Client: Which surface of the target, a thioesterase domain-containing protein from Actinomycetes, does this antibody Fv cover?

Target: MTVTAEAIYALAPYVRTLGVRFDRIAPDRVVARLAHSAALSTTGGGLHGGAVMGLADATAAVCAALNGSPGVAPATADSTTHFLRPVTDSAIATAVPMRVSARQVVVTVEVRDASGELCAHVVQTVRLLPPGT

Starting Fv: VH: QVQLVQSGAEVKKPGSSVKVSCKASGYTSTYYLISWVRQAPGQGLEYLGYIVPRTDYINYNEKFKGRVTITADKSTSTAYMELSSLRSEDTAVYYCARDTIPLFSPENDYVWGQGTMVTVSS VL: DVVMTQSPLSLPVTLGQPASISCRSSQSLVSSNGDNVLNWFQQRPGQSPRRLIYKASDRDSGVPDRFSGSGSGTDFTLKISRVEAEDVGVYYCMQKLEAPFTFGQGTKLEIK

Here is the predicted structure of the unmutated complex.
């Protein structure tokens, strides 16, 4: 079975609710995007920091899952976000595995705007849980 | 070795409802979806929607919105599809199918139930 | 909705000869991971459907190697290299890229 955005939405419906779309789904690199909208605005008019964190979390979780053994499920253990610039158009998250082990994946996520400027940097530790949890 | 066993054939009057069950037996991963597909006599396959039992996420085909309800009971490994306000054109064989979601499962299979004939006649 | 169009709708074939079935989608079926999200199903008379091919070209377990799938983007083909009597039935393509998942109209394969 092919890993598609629809499969991700089926397993984690919040990802669809937030409006995340996937441009690339591969073990070495996952790319996803989130368009700014009025519903996702912060007080300064840019994309809400929670939405940036939600995009980064979804992108990192998919990246981690693709690096795990079949039958294990990802669970976020830690996430650290540095907000560097506001996002005023589209947020583009690129997740890359930093460290892969049997029980966890450490993922880095760079969130850039449509011009390519780095807006947030995320390091996320994702545990790989045994089947049935 | 997963098998899907559906409830028996039903004859219904227009305006009533039908609820078809789909019970999984054999080894079953928790990461799968159950699709509902129908086939009118002599016609092709038509997709109704799916449910992911682990998350209770449901996707309905818009054509059937408001008339179809899909549910699942994980404790009995059974999915259900209910179609209301039945019309003669709803006469069809109704299938369930199990599709394994590969991200969290080593399995890659696609298993169909035997089908349930629903006849709507006055 | 993604529209799936099959041709031919009826395919009489002589035993031992090749058969070819076309499926065209109204939009690209290439997913974000580069795979073509297109299934082929066989439905023998009086039976439930059975998956033959997934990802446009990957044969399902237990499917004879005389069945092959090809194509990319919007145009896909199912081929049977040498038709056998047991191959009689209706063949459906299905896209699974976007919900609602949609089927082609079906191609009825018959022995002449």
């Amino acid at each position: 079975m092919t890993v598609t955005a629809e499969a991700i939405y089926a397993l984690a419906p919040y990802v669809r609710t937030l409006g995340v779309r996937f441009d690339r789904i591969a073990p070495d690199r996952v790319v996803a995007r989130l368009a700014h909208s009025a519903a996702l605005s912060t007080t300064g008019g840019g994309l809400h920091g929670g939405a940036v964190m939600g995009l980064a979390d979804a992108t990192a979780a998919v990246c981690a899952a693709l690096n795990g053994s079949p039958g294990v499920a990802p669970a976020t253990a830690d996430s650290t976000t540095h907000f560097l610039r506001p996002v005023t158009d589209s947020a583009i998250a690129t997740a890359v595995p930093m460290r892969v082990s049997a029980r966890q994946v450490v993922v880095t996520v760079e969130v850039r705007d449509a011009s390519g400027e780095l807006c947030a940097h995320v390091v996320q530790t994702v545990r790989l849980l045994p089947p049935g949890t | 070795q997963v098998q899907l066993v559906q409830s028996g054939a039903e004859v219904k009057k227009p305006g009533s409802s039908v609820k078809v069950s789909c019970k999984a037996s054999g080894y079953t991963s928790t990461y799968y979806l159950i699709s509902w597909v129908r086939q009118a006599p002599g016609q092709g396959l038509e997709y109704l929607g799916y449910i992911v039992p682990r998350t209770d996420y449901i996707n309905y085909n818009e054509k059937f919105k408001g008339r179809v309800t899909i549910t699942a009971d994980k404790s009995t490994s059974t999915a259900y599809m209910e179609l209301s306000s039945l019309r003669s054109e709803d006469t069809a064989v109704y299938y369930c199918a199990r599709d394994t979601i590969p991200l969290f499962s080593p399995e890659n299979d696609y298993v169909w139930g035997q089908g349930t004939m629903v006849t709507v006649s006055s | 909705d993604v529209v799936m169009t099959q041709s031919p709708l009826s395919l009489p074939v002589t035993l031992g000869q090749p058969a070819s079935i076309s499926c065209r989608s109204s939009q690209s079926l290439v997913s974000s991971n580069g795979d073509n999200v297109l299934n082929w199903f066989q439905q023998r008379p009086g039976q439930s459907p059975r998956r033959l091919i997934y990802k446009a070209s990957d044969r399902d377990s237990g499917v004879p190697d005389r069945f092959s799938g090809s194509g990319s983007g919007t145009d896909f083909t199912l081929k049977i290299s040498r038709v056998e009597a047991e191959d009689v039935g209706v063949y459906y393509c299905m896209q699974k890229l976007e919900a609602p998942f949609t089927f082609g109209q079906g191609t009825k394969l018959e022995i002449k």

Consultant: It covers the N-terminal tail and adjoining helix, a nearby strand, and a largely nonpolar patch around target Leu11, Leu66 and Pro74. Numbering is sequential along each chain. None of these binders has been made or assayed, so every structure and outcome is a prediction.

Client: What is the expected binding outcome of heavy-chain arginine 54 to lysine?

Consultant: Probably unchanged binding. Arginine hydrogen-bonds to the backbone of target Thr133, whereas lysine finds no steady partner. That bond to the very end of the target seems dispensable. The starting Fv remains the parent sequence.

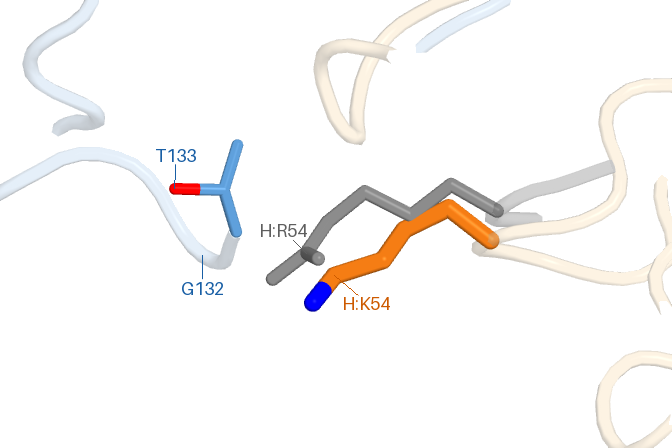
Heavy-chain arginine 54 (gray) to lysine (orange), with target Gly132 and Thr133 in blue. Each close-up shows one of several predicted models, with close polar atoms joined by dashes; some don't hold up in repeat predictions, and the text doesn't count them.

Client: With heavy-chain phenylalanine 104 to tyrosine and proline 106 to alanine, is binding tightened or loosened?

Consultant: Tightened, by the look of the prediction. Tyrosine keeps the ring's contacts with target Leu11, Ala73 and Pro74 and adds Ala65, while alanine meets target Pro70 as proline does. Heavy-chain Pro102 also reaches target Val3 and Ala7. The loop may settle more snugly, though neither edit can be credited alone. Both enter the parent sequence.

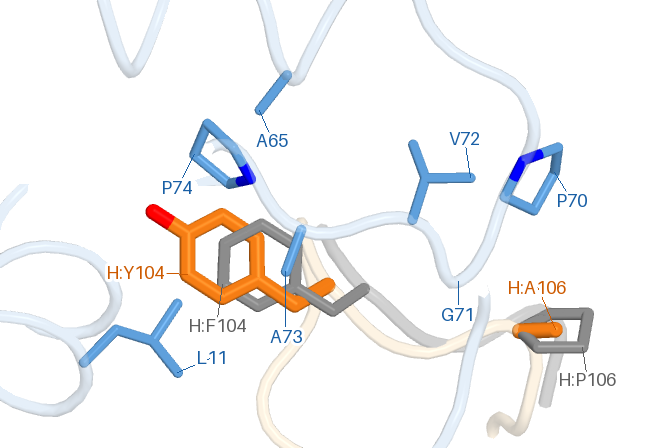
Heavy-chain phenylalanine 104 to tyrosine and proline 106 to alanine, with target Leu11, Ala65 and Pro70 through Pro74.

Client: True or false: with light-chain lysine 96 to glutamate, the design no longer binds as well as the parent sequence.

Consultant: False; it is predicted to bind better. Lysine has no steady contact, but glutamate rests against target Met1, as heavy-chain Leu33 and Asp99 now do, with Asp99 hydrogen-bonding to its backbone. An acid plausibly suits the positively charged amino terminus better than a base. This edit is carried forward.

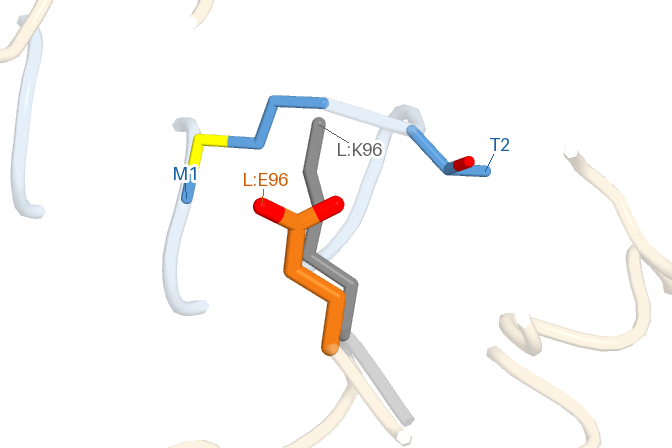
Light-chain lysine 96 to glutamate, with target Met1 and Thr2.

Client: Tell me if light-chain valine 37 to phenylalanine compromises binding.

Consultant: Yes, predicted binding is severely compromised. Either residue touches target Thr2 and Thr4, but heavy-chain Pro102 loses target Ala7, and heavy-chain Tyr104 loses target Ala65. The bulky ring may nudge the partners out of register. Valine stays.

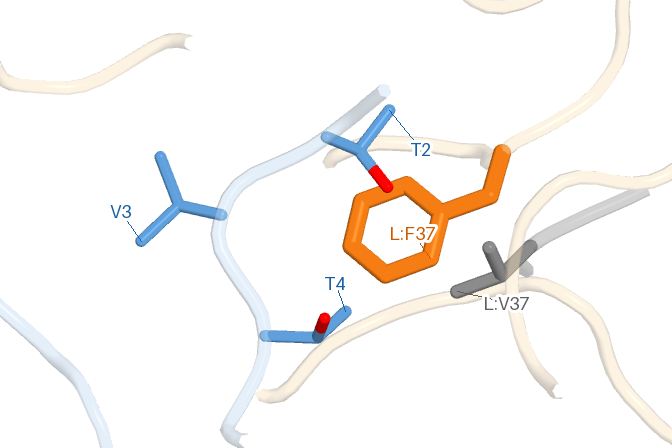
Light-chain valine 37 to phenylalanine, with target Thr2, Val3 and Thr4.

Client: What happens to binding if we go with heavy-chain threonine 100 to tyrosine?

Consultant: Nothing really; it's modelled as roughly unchanged. Both form a backbone-to-backbone hydrogen bond with target Met1, so the side chain probably matters little. The parent sequence stands.

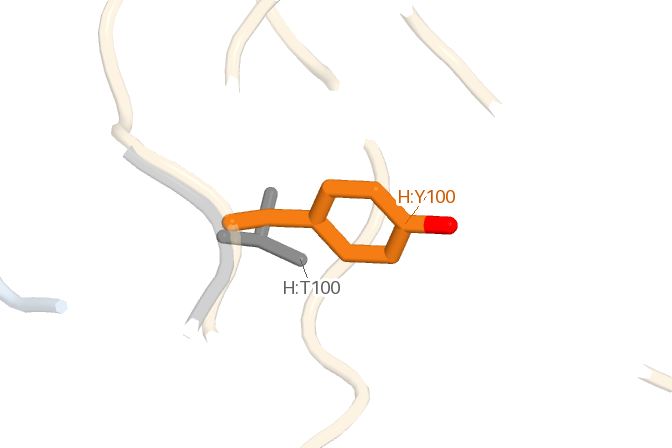
Heavy-chain threonine 100 to tyrosine, with no target residue near enough to draw.

Client: Heavy-chain leucine 33 to threonine would impair recognition of the target. True?

Consultant: Not true; computed recognition stays steady. Threonine, like leucine, touches target Met1, so a smaller, more polar residue seems tolerated. Elsewhere, new hydrogen bonds to the target helix may offset lost contacts. Leucine is retained.

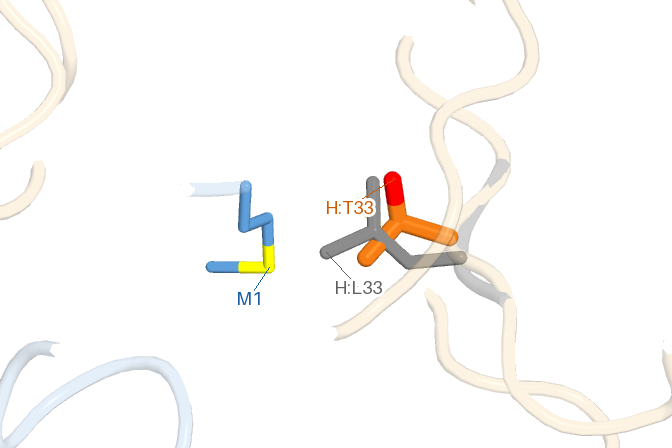
Heavy-chain leucine 33 to threonine, with target Met1.

Client: What is the expected outcome of heavy-chain tyrosine 104 to aspartate?

Consultant: Greatly diminished binding is expected. The ring's contacts with target Leu11, Ala65, Ala73 and Pro74 vanish, and aspartate only grazes Val3, Leu66, Pro70 and Gly71. A short, charged group is costly to bury and probably cannot cover this nonpolar patch. The edit is dropped.

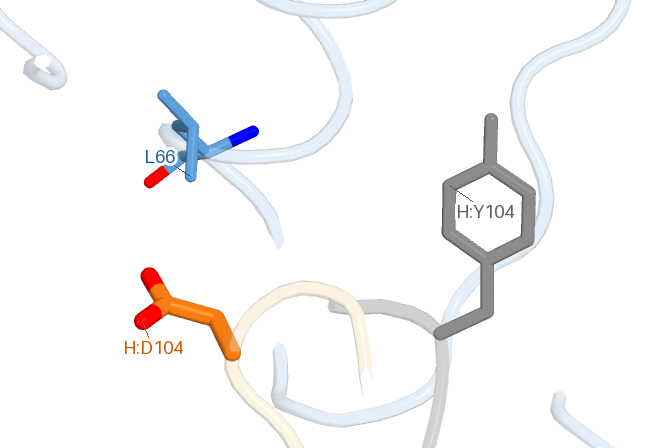
Heavy-chain tyrosine 104 to aspartate, with target Leu66 and the old binder overlaid on the new pose.

Client: With heavy-chain leucine 103 to lysine and light-chain valine 37 to leucine, is binding tightened or loosened?

Consultant: Loosened a great deal, going by the prediction. Heavy-chain Leu103 nestles against target Leu11, Ala65 and Leu66; lysine trades these for Val3 and a backbone hydrogen bond with Gly71. The light-chain leucine keeps target Thr2 but loses Thr4. Charge at a greasy site, extra bulk by the tail, or both could be responsible. Neither edit is kept.

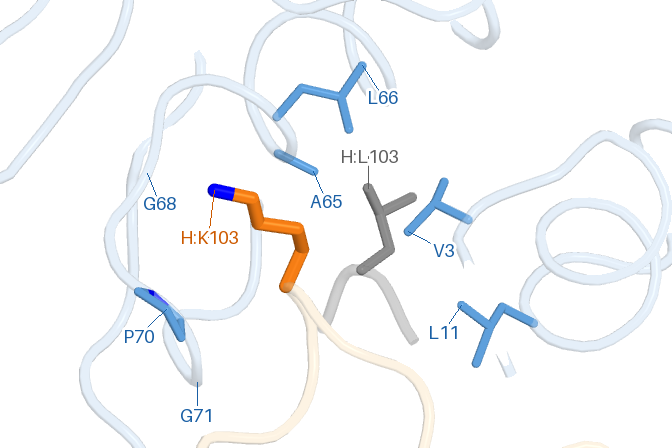
Heavy-chain leucine 103 to lysine, with target residues including Val3, Leu11, Ala65, Leu66 and Gly71.

Client: True or false: with light-chain lysine 55 to serine, the design binds less well than the parent sequence.

Consultant: True, it is predicted to bind less well. Lysine lies against target Thr2, whereas serine hydrogen-bonds to it. The contacts don't explain the decline, but a new hydrogen bond is evidently no guarantee of a gain. Lysine stays.

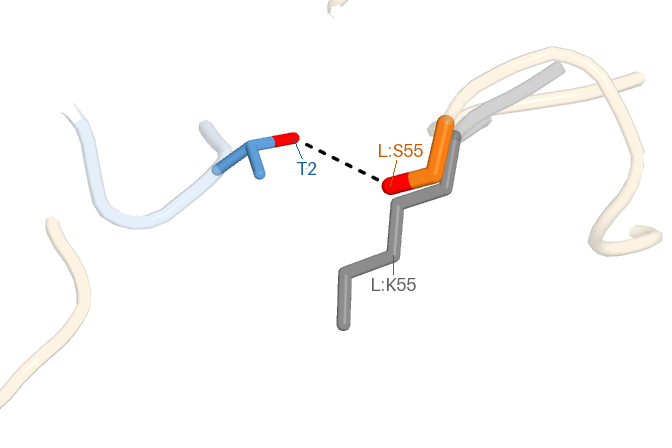
Light-chain lysine 55 to serine, with target Thr2.

Client: Tell me if light-chain aspartate 35 to asparagine compromises binding.

Consultant: No, modelled binding is intact. These similarly shaped residues both touch target Thr2, suggesting that the charge is unimportant here. The parent sequence is unchanged.

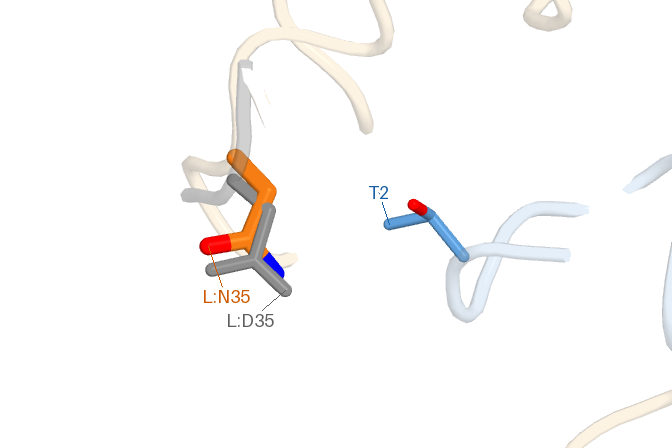
Light-chain aspartate 35 to asparagine, with target Thr2.

Client: What happens if we go with heavy-chain alanine 106 to aspartate?

Consultant: Very little; predicted binding is about the same. Aspartate meets target Pro70 just as alanine and proline do, perhaps leaving its charge exposed to water. Alanine remains.

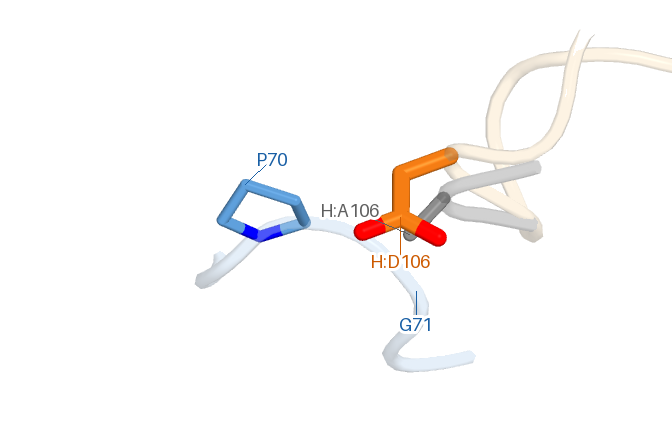
Heavy-chain alanine 106 to aspartate, with target Pro70 and Gly71.

Client: Heavy-chain tyrosine 50 to tryptophan would impair recognition. True?

Consultant: Not true; recognition is expected to hold steady. Tyrosine touches and hydrogen-bonds to target Glu6, while tryptophan leans on Ala10 instead. Nonpolar contact may compensate for the lost bond. The parent sequence keeps tyrosine.

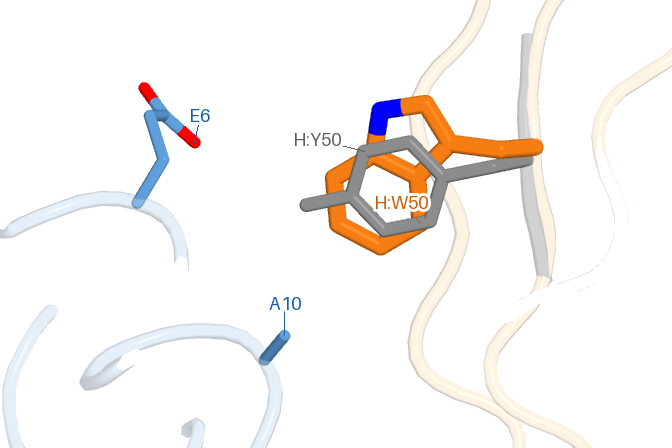
Heavy-chain tyrosine 50 to tryptophan, with target Glu6 and Ala10.

Client: What is the expected binding outcome of light-chain valine 37 to alanine?

Consultant: Probably improved binding, the prediction says. Alanine keeps target Thr2 and gives up Thr4. Light-chain Ser31 and Glu96 gain hydrogen bonds to the backbone of target Val3 and Thr2 respectively, although Thr2 slips away from light-chain Asp35 and Lys55. A smaller side chain may give the tail room to settle, which fits the phenylalanine result. This design becomes the parent sequence.

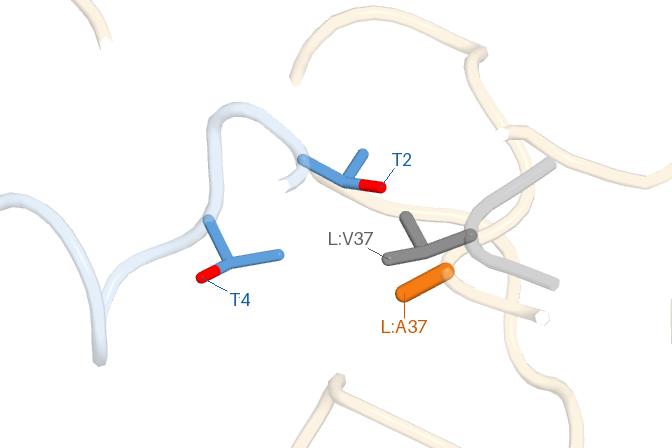
Light-chain valine 37 to alanine, with target Thr2 and Thr4.

Client: With heavy-chain tyrosine 104 to glutamine, is binding tightened or loosened?

Consultant: Loosened, as modelled. Glutamine still reaches target Leu11, Ala73 and Pro74 but loses Ala65, and heavy-chain Tyr31 parts from target Ala73. A flexible amide probably covers this patch less well than an aromatic ring. Tyrosine stays.

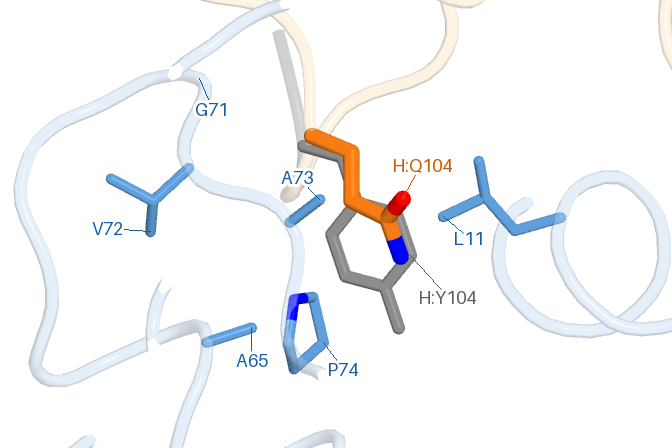
Heavy-chain tyrosine 104 to glutamine, with target Leu11, Ala65 and Gly71 through Pro74.

Client: True or false: with light-chain alanine 37 to tyrosine and lysine 55 to tyrosine, the design no longer binds as well as the parent sequence.

Consultant: True, it is predicted to bind far less well. Light-chain Tyr37 touches target Thr4 as well as Thr2, and light-chain Tyr55 presses against Thr2, which lysine only brushes. However, light-chain Ser31 loses its hydrogen bond to target Val3, and heavy-chain Ala106 leaves target Pro70. Crowding at position 37 would fit the earlier designs, though either edit could contribute. Both are dropped.

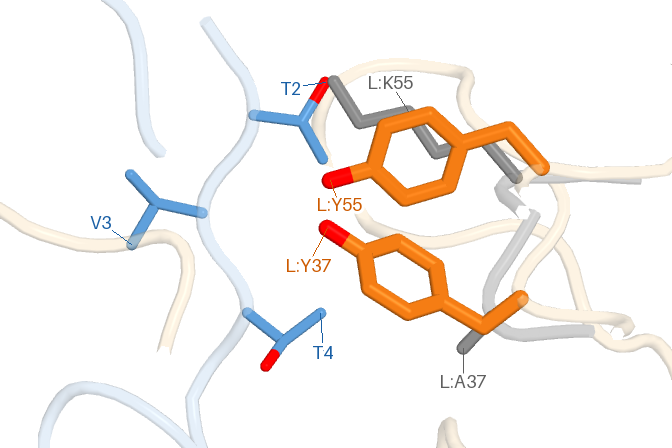
Light-chain alanine 37 to tyrosine and lysine 55 to tyrosine, with target Thr2, Val3 and Thr4.

Client: Which design comes out best overall?

Consultant: The one carrying heavy-chain Tyr104 and Ala106 with light-chain Glu96 and Ala37. Its predicted binding is far better than the starting Fv's, and its interface is modelled with confidence.

Final Fv: VH: QVQLVQSGAEVKKPGSSVKVSCKASGYTSTYYLISWVRQAPGQGLEYLGYIVPRTDYINYNEKFKGRVTITADKSTSTAYMELSSLRSEDTAVYYCARDTIPLYSAENDYVWGQGTMVTVSS VL: DVVMTQSPLSLPVTLGQPASISCRSSQSLVSSNGDNALNWFQQRPGQSPRRLIYKASDRDSGVPDRFSGSGSGTDFTLKISRVEAEDVGVYYCMQELEAPFTFGQGTKLEIK

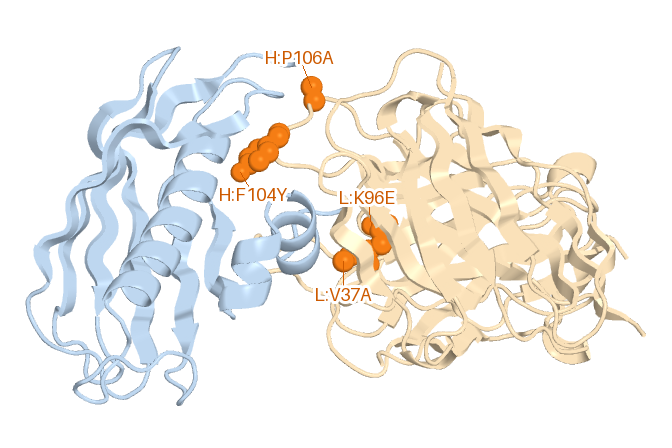
The whole final complex, with the target pale blue, the binder pale orange and side chains that differ from the start as orange spheres.

Client: So what does this target want from a binder?

Consultant: The predictions favor nonpolar cover for the patch around target Leu11: an aromatic ring at heavy-chain 104 and probably a hydrophobic residue at 103, though that position is never edited alone. At the target's N-terminal tail, they favor glutamate over lysine at light-chain 96 and a small residue at light-chain 37, with heavy-chain Asp99 and light-chain Ser31 helping to hydrogen-bond the tail's backbone.

The single edits at heavy-chain 33, 50, 54, 100 and 106 and light-chain 35 make little predicted difference. The choices to avoid, on these predictions, are aspartate or glutamine at heavy-chain 104, serine at light-chain 55, and bulk at light-chain 37.